Biochemist: The target is a DUF5615 domain-containing protein from Solibacteraceae, possibly a single domain of it: MRRVLIDECINPRLAALLRLSMPDFSVETVRELGWTGEKDHVLVYRIRGRFEVFLTIDKGFEFEHDIENLPFGIVVLKTLNNQMSSYERLLADLVQQIECVCPGLVVHVTDPKC

The starting minibinder is: SMIPRLGRRERAITRRIQAVERAAGGPKNLSRAARKERAKLRRERAKVHRRLMRVLRKRLAEQQ

This is the structural model for those sequences.
Amino acid sequence: MRRVLIDECINPRLAALLRLSMPDFSVETVRELGWTGEKDHVLVYRIRGRFEVFLTIDKGFEFEHDIENLPFGIVVLKTLNNQMSSYERLLADLVQQIECVCPGLVVHVTDPKC
Amino acid sequence: SMIPRLGRRERAITRRIQAVERAAGGPKNLSRAARKERAKLRRERAKVHRRLMRVLRKRLAEQQ
Repeated sequence: MRRVLIDECINPRLAALLRLSMPDFSVETVRELGWTGEKDHVLVYRIRGRFEVFLTIDKGFEFEHDIENLPFGIVVLKTLNNQMSSYERLLADLVQQIECVCPGLVVHVTDPKC
Repeated sequence: SMIPRLGRRERAITRRIQAVERAAGGPKNLSRAARKERAKLRRERAKVHRRLMRVLRKRLAEQQ
């Protein structure tokens, strides 16, 4: 079972959508865990050994860390906006990448309307 | 179980579209027959997507 962590800036409606789309996965959010506002290195430390996938909107995250040595994969999400229609358009690609991303890799999922 | 099933079907159609494009040597190299097949697959995918979104929206509304 893959354990997915969703970054704090992502609309919590996406977590609900992913839980319905991937019922065999564990989906948690930074906000739900009380980790809001943590520095990146603290967040990375807490993710290790607990989550296999980190979903974020922060394009800079992959350039600020030694990604190849992390024991989890990163999915970088780019939406047109935080509306449900944006999430609906990219959902299929997002589910695919969450299922497939390997440790130490970064993949990008972009709203086709961007 | 309907939501994951529809999701898998949508993704399977995407893989079929990709296979058509690979066989042609890229998405810009399709013959007329291959473009017709891709268009048919895209229409079917759109139907599956709309059905999936309707079910997802209903289920989310029930959770509130």

Structural biologist: However plausible they seem, all the structures and binding effects here are computed, not measured.

Biochemist: The first trial is R11A, in the binder's first helix. How does it compare with the starting design?

Structural biologist: It is predicted to bind better and becomes the parent. R11 lies against the target's A92, V95 and Q96 and forms a salt bridge with E99. Alanine keeps A92 and Q96, while the binder's I3 gains the target's S21. A small side chain may let the helix settle more comfortably, outweighing the lost salt bridge.

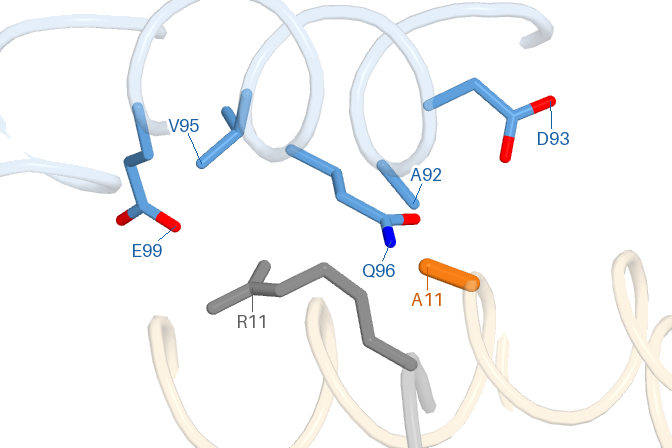
R11A near the target's A92, V95, Q96 and E99, with the old side chain gray, the new one orange and target residues blue. Throughout, dashed lines are the polar contacts of just the one model drawn; the text follows the consensus of the predictions, so the two can differ.

Biochemist: Does P4T, near the start of that helix, bind less or more avidly than the parent?

Structural biologist: Less avidly, by prediction. The proline ring rests on P23 in a target loop, whereas threonine only grazes the target's S21. The loss of that nonpolar contact between rings is a likely cause.

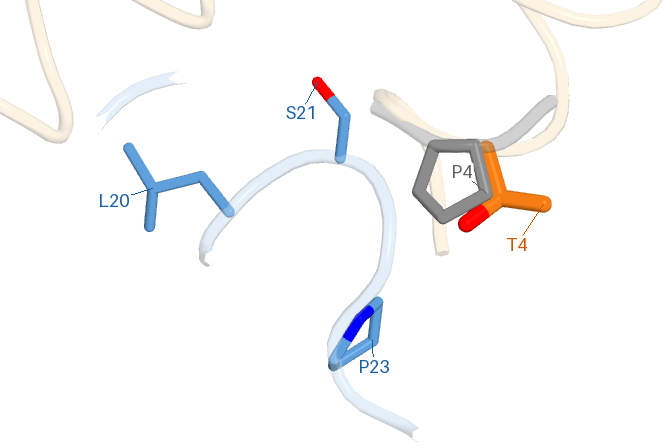
P4T beside the target's L20, S21 and P23.

Biochemist: Should I3F, next door, bind worse than the parent?

Structural biologist: Yes, far worse in the prediction. Isoleucine sits against the target's L20 and S21; phenylalanine keeps S21 but trades L20 for V95. The binder's R15 and R45 gain the target's D93 and P112, but its P4 and L60 lose P23 and L17. The bulky ring seems to shift the whole binder.

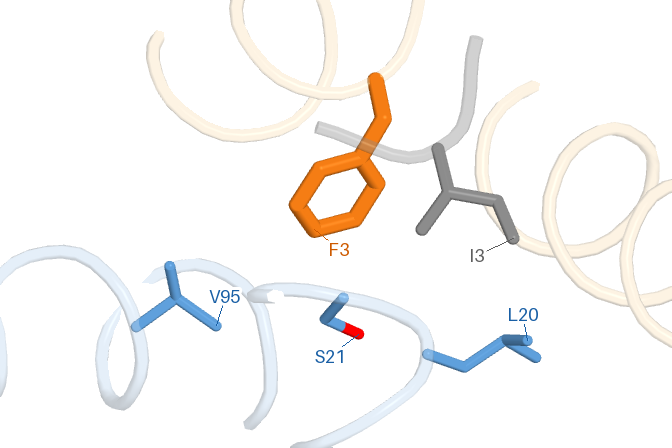
I3F among the target's L20, S21 and V95.

Biochemist: How is binding affected by I3L?

Structural biologist: Very negatively, the prediction says. Leucine only brushes the target's L20 and loses S21, and the binder's P4 again leaves the target's P23. Leucine matches isoleucine in size but branches farther from the backbone, so shape appears to matter here.

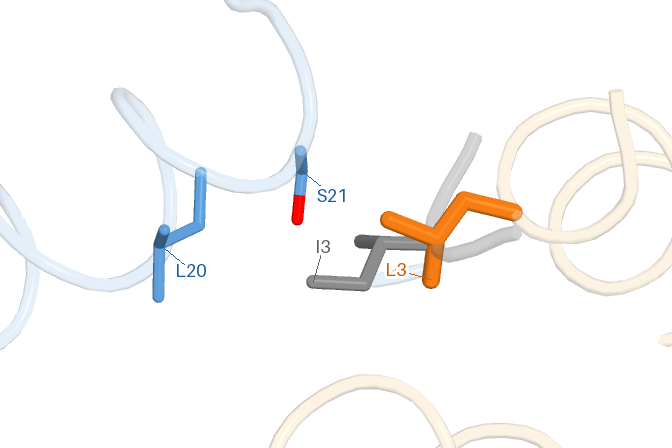
I3L beside the target's L20 and S21.

Biochemist: Does H49Y, in the second helix, weaken or strengthen the binder's grip?

Structural biologist: It is expected to weaken it greatly. Histidine leans on the target's R89, and the tyrosine variant has no reliable placement on the target. The larger ring may not fit, but there are no dependable contacts to confirm that.

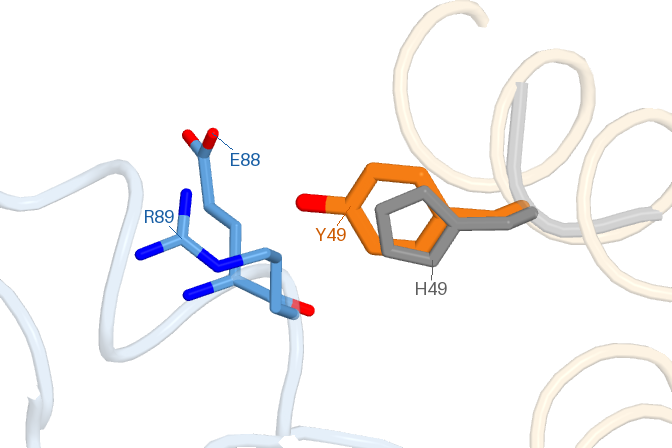
H49Y laid onto the parent's pose, near the target's E88 and R89.

Biochemist: Does P4D improve binding, or is it a liability?

Structural biologist: It is a large predicted liability. Aspartate gives up the target's P23 and ends up near its negatively charged E99, while the binder's I3 loses the target's L20. As with threonine, the ring contact goes, and repulsion probably adds to the cost.

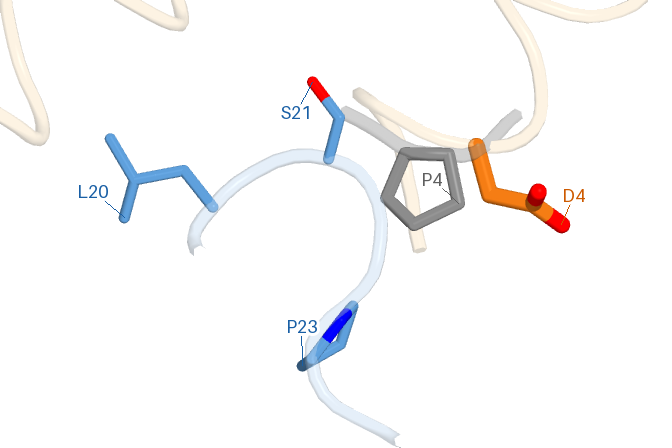
P4D near the target's L20, S21 and P23.

Biochemist: Following S31N, how does the binder compare with the parent?

Structural biologist: It is predicted to bind comparably, so the parent stays. This position is in a binder loop, where neither serine nor asparagine makes lasting contact with the target.

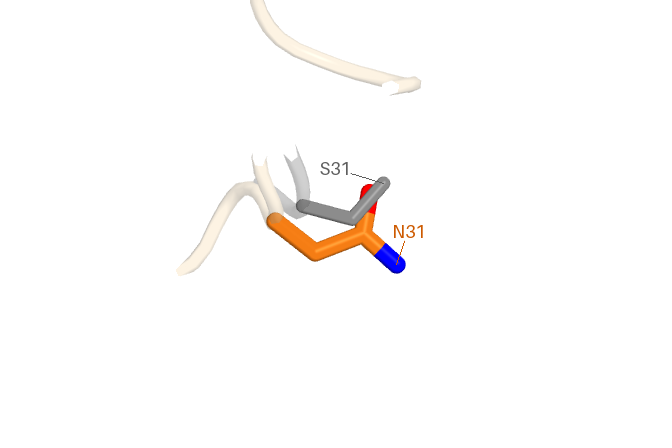
S31N, with no target residue close enough to draw.

Biochemist: Is G7T, in the first helix, a less or more avid binder?

Structural biologist: More avid, by prediction, and it joins R11A in the parent. Glycine hardly reaches the target's A92, while threonine nestles against A92 and V95, apparently filling a gap beside these nonpolar side chains. The binder's P4 also gains the target's S21, though its L60 loses L17.

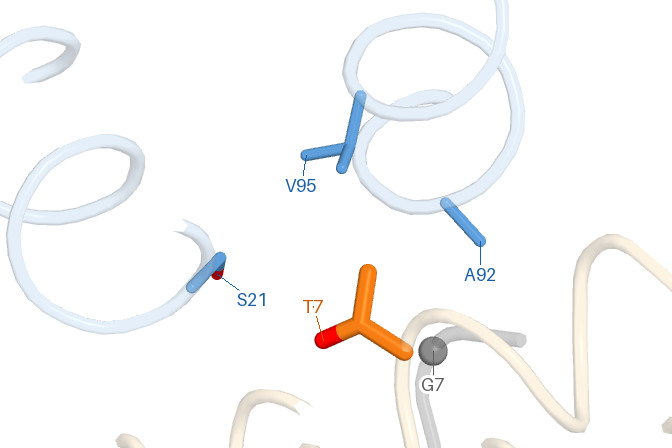
G7T among the target's S21, A92 and V95.

Biochemist: Should the next trial, M53A, bind worse than this parent?

Structural biologist: Yes, it is expected to be much worse. Methionine reaches from the second helix to lie against the target's E88. With alanine, no trustworthy bound arrangement emerges, suggesting that the long side chain helps seat this helix.

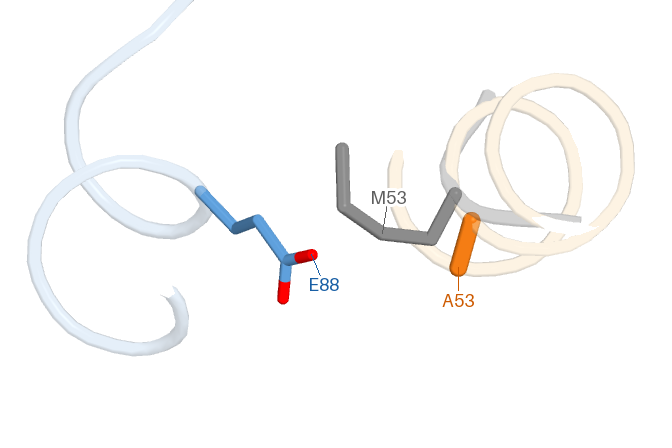
M53A laid onto the parent's pose, beside the target's E88.

Biochemist: How does A11R, restoring the original arginine, affect binding?

Structural biologist: Predicted binding falls sharply. Arginine keeps alanine's contacts with the target's A92 and Q96 and recovers the E99 salt bridge. The binder's L60 gains the target's A16, but its P4 loses S21. In both backgrounds alanine comes out ahead, so a salt bridge need not mean a better design.

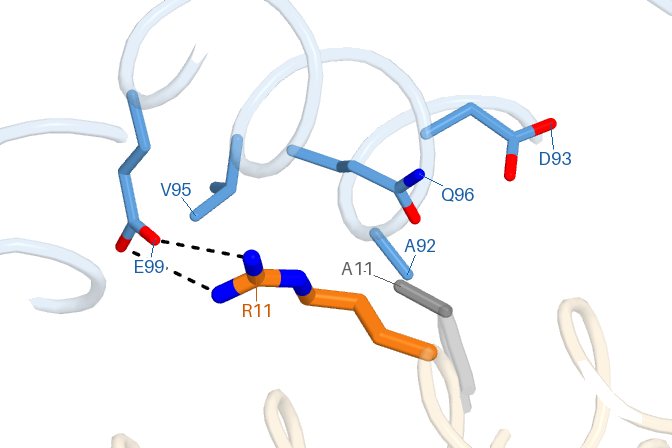
A11R near the target's A92, Q96 and E99.

Biochemist: Does P4K+R57M weaken or strengthen the grip?

Structural biologist: It greatly weakens the modelled grip. Lysine abandons proline's contacts with the target's S21 and P23 and just skims D24, and the binder's I3 loses the target's L20. In the second helix, methionine replaces arginine's salt bridge to the target's E88 with glancing contacts at L17 and E88. Either mutation could be responsible.

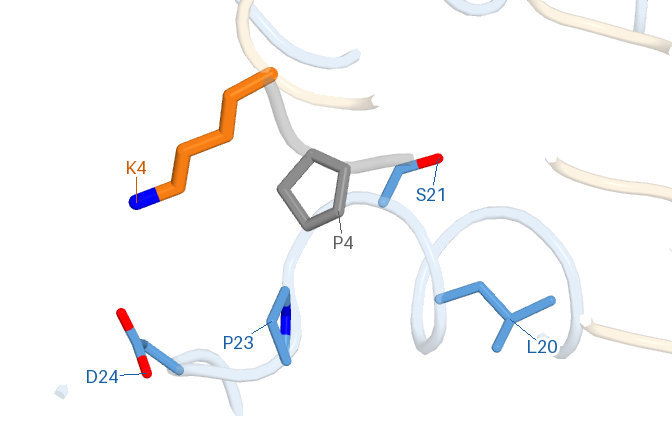
P4K near the target's S21, P23 and D24.

Biochemist: Is R15Y, in the first helix, an improvement or a liability?

Structural biologist: Neither; it is predicted to be neutral and is not kept. Arginine lies along the target's Q96 and hydrogen-bonds to it, while tyrosine finds no steady partner. That interaction therefore seems dispensable.

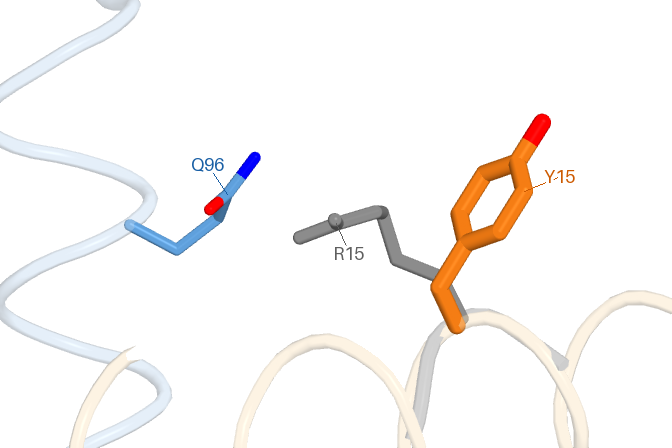
R15Y beside the target's Q96.

Biochemist: How does L56Y, in the second helix, compare with the parent?

Structural biologist: It is predicted to bind far worse. Leucine meets the target's L17 and L20, a natural hydrophobic match. Tyrosine touches them too, but the binder's L60 loses the target's L20, so the larger ring may disturb the neighbouring packing.

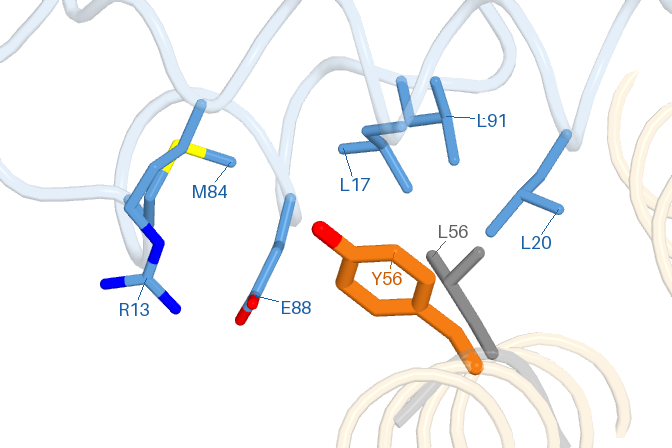
L56Y near the target's L17, L20 and E88.

Biochemist: Does Q18R+R57H bind less or more avidly?

Structural biologist: More avidly, according to the prediction, and both mutations enter the parent. In the first helix, Q18 has no steady target contact, whereas arginine forms a salt bridge with the target's D93. In the second, histidine replaces R57's salt bridge to the target's E88 with a hydrogen bond and close packing. Both suit acidic partners, but neither is tested alone, so the credit cannot be divided.

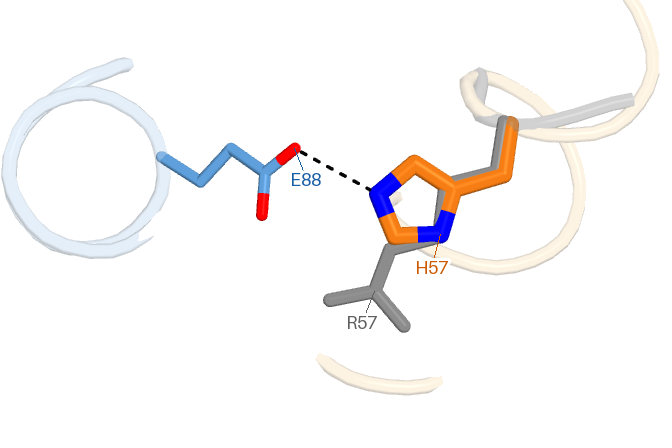
R57H beside the target's E88.

Biochemist: Should E10N+L60P bind worse than that parent?

Structural biologist: Yes, far worse by prediction. In the parent, the binder's E10 rests on the target's A92 and its L60 on L20, but the variant cannot be placed with confidence. Proline can break the second helix and asparagine shortens the side chain on the first, so either or both may contribute.

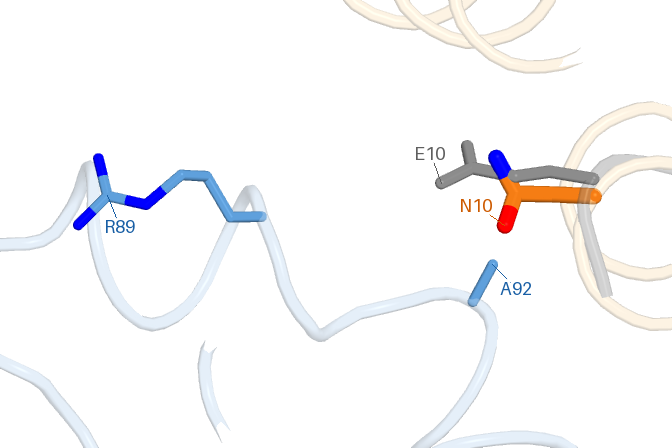
E10N laid onto the parent's pose, near the target's R89 and A92.

Biochemist: What does E10I do to binding?

Structural biologist: It lowers predicted binding greatly. Isoleucine still touches the target's A92, and the binder's L60 gains A16. However, the binder's P4, A11 and R15 lose the target's S21, A92 and Q96, respectively, suggesting that the first helix sits less well.

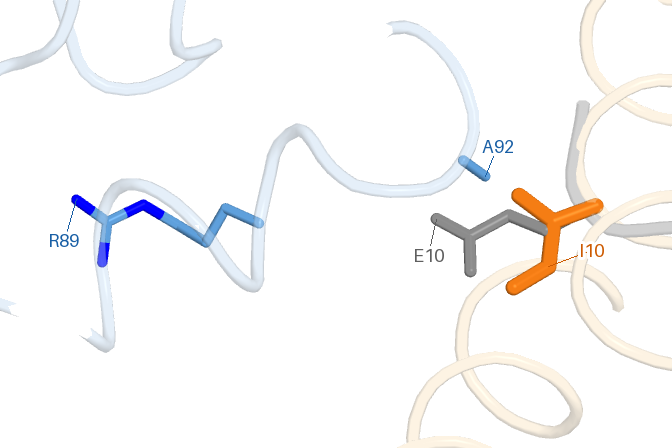
E10I beside the target's R89 and A92.

Biochemist: Does E10F weaken or strengthen the grip?

Structural biologist: It is expected to weaken it greatly. Phenylalanine also keeps the target's A92, yet the binder's P4, A11 and R15 lose the same contacts as with isoleucine. Glutamate's flexibility or charge may suit this spot better than hydrophobic bulk, though its own contact does not reveal why.

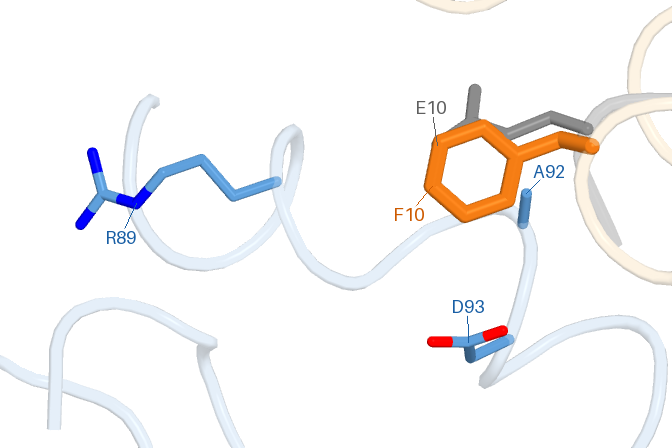
E10F near the target's R89, A92 and D93.

Biochemist: Is R59E, late in the second helix, an improvement or a liability?

Structural biologist: Neither, in the prediction, and the parent stays. Arginine lies against the target's L20, which glutamate scarcely reaches. With even a charge reversal tolerated, this contact seems to contribute little.

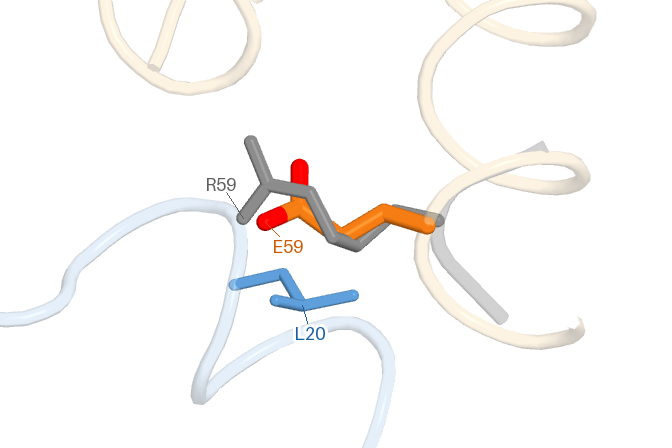
R59E beside the target's L20.

Biochemist: Following L56W, how does binding compare with the parent's?

Structural biologist: It is predicted to be far worse. Tryptophan keeps the target's L17 and L20, adds A16 and E88, and hydrogen-bonds to E88. The binder's T7 and the backbone at A11 gain hydrogen bonds with the target's S21 and Q96. Yet the binder's T7 and A11 both lose the target's A92, and its P4 loses S21. As with tyrosine, a large ring seems to disrupt packing elsewhere.

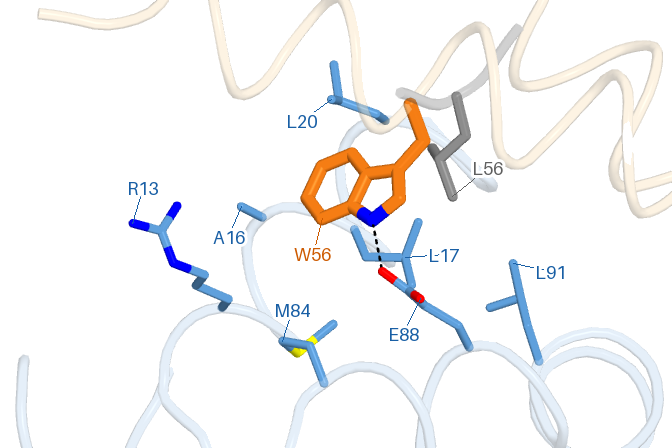
L56W among the target's A16, L17, L20 and E88.

Biochemist: Which design is best overall?

Structural biologist: The one carrying G7T+R11A+Q18R+R57H, which is predicted to bind far better than the start, with a confidently modelled interface: SMIPRLTRREAAITRRIRAVERAAGGPKNLSRAARKERAKLRRERAKVHRRLMRVLHKRLAEQQ

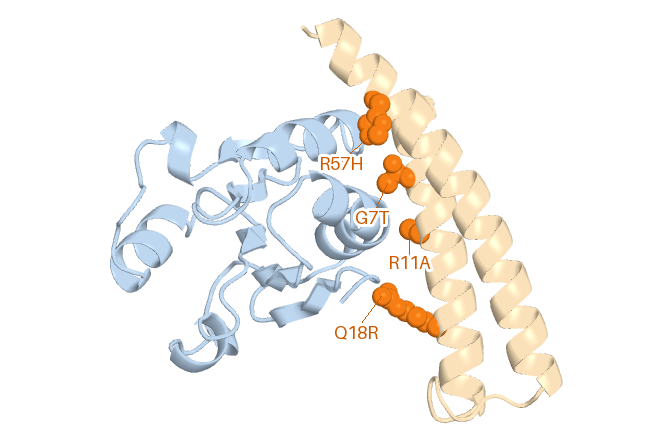
The final complex, with the target pale blue, the binder pale orange and the side chains that differ from the start as orange spheres.

Biochemist: So what does this target want from a binder?

Structural biologist: The predictions favor a close fit against its two helical stretches, A16 to S21 and E88 to Q97, and the loop at P23. On the binder's first helix, that means the branched I3 against the target's L20 and S21, the P4 ring against P23, compact T7 against A92 and V95, and small A11 against A92 and Q96, with glutamate retained at position 10.

On the binder's second helix, they favor H49, the long M53 against the target's E88, and L56 on the hydrophobic patch of L17 and L20, which the binder's L60 adjoins. The binder's R18 and H57, facing the target's acidic D93 and E88, are favored as a pair. Binder positions 15, 31 and 59 tolerate the mutations tried.

The predictions argue against aromatic bulk at binder positions 3, 10 and 56, tyrosine at 49, shortening M53, replacing P4, and restoring arginine at 11. Even similar-sized hydrophobic residues fare poorly, as leucine at 3 and isoleucine at 10 show. Above all, they favor side chains that fit without dislodging their neighbours, even over ones that add a salt bridge or hydrogen bond.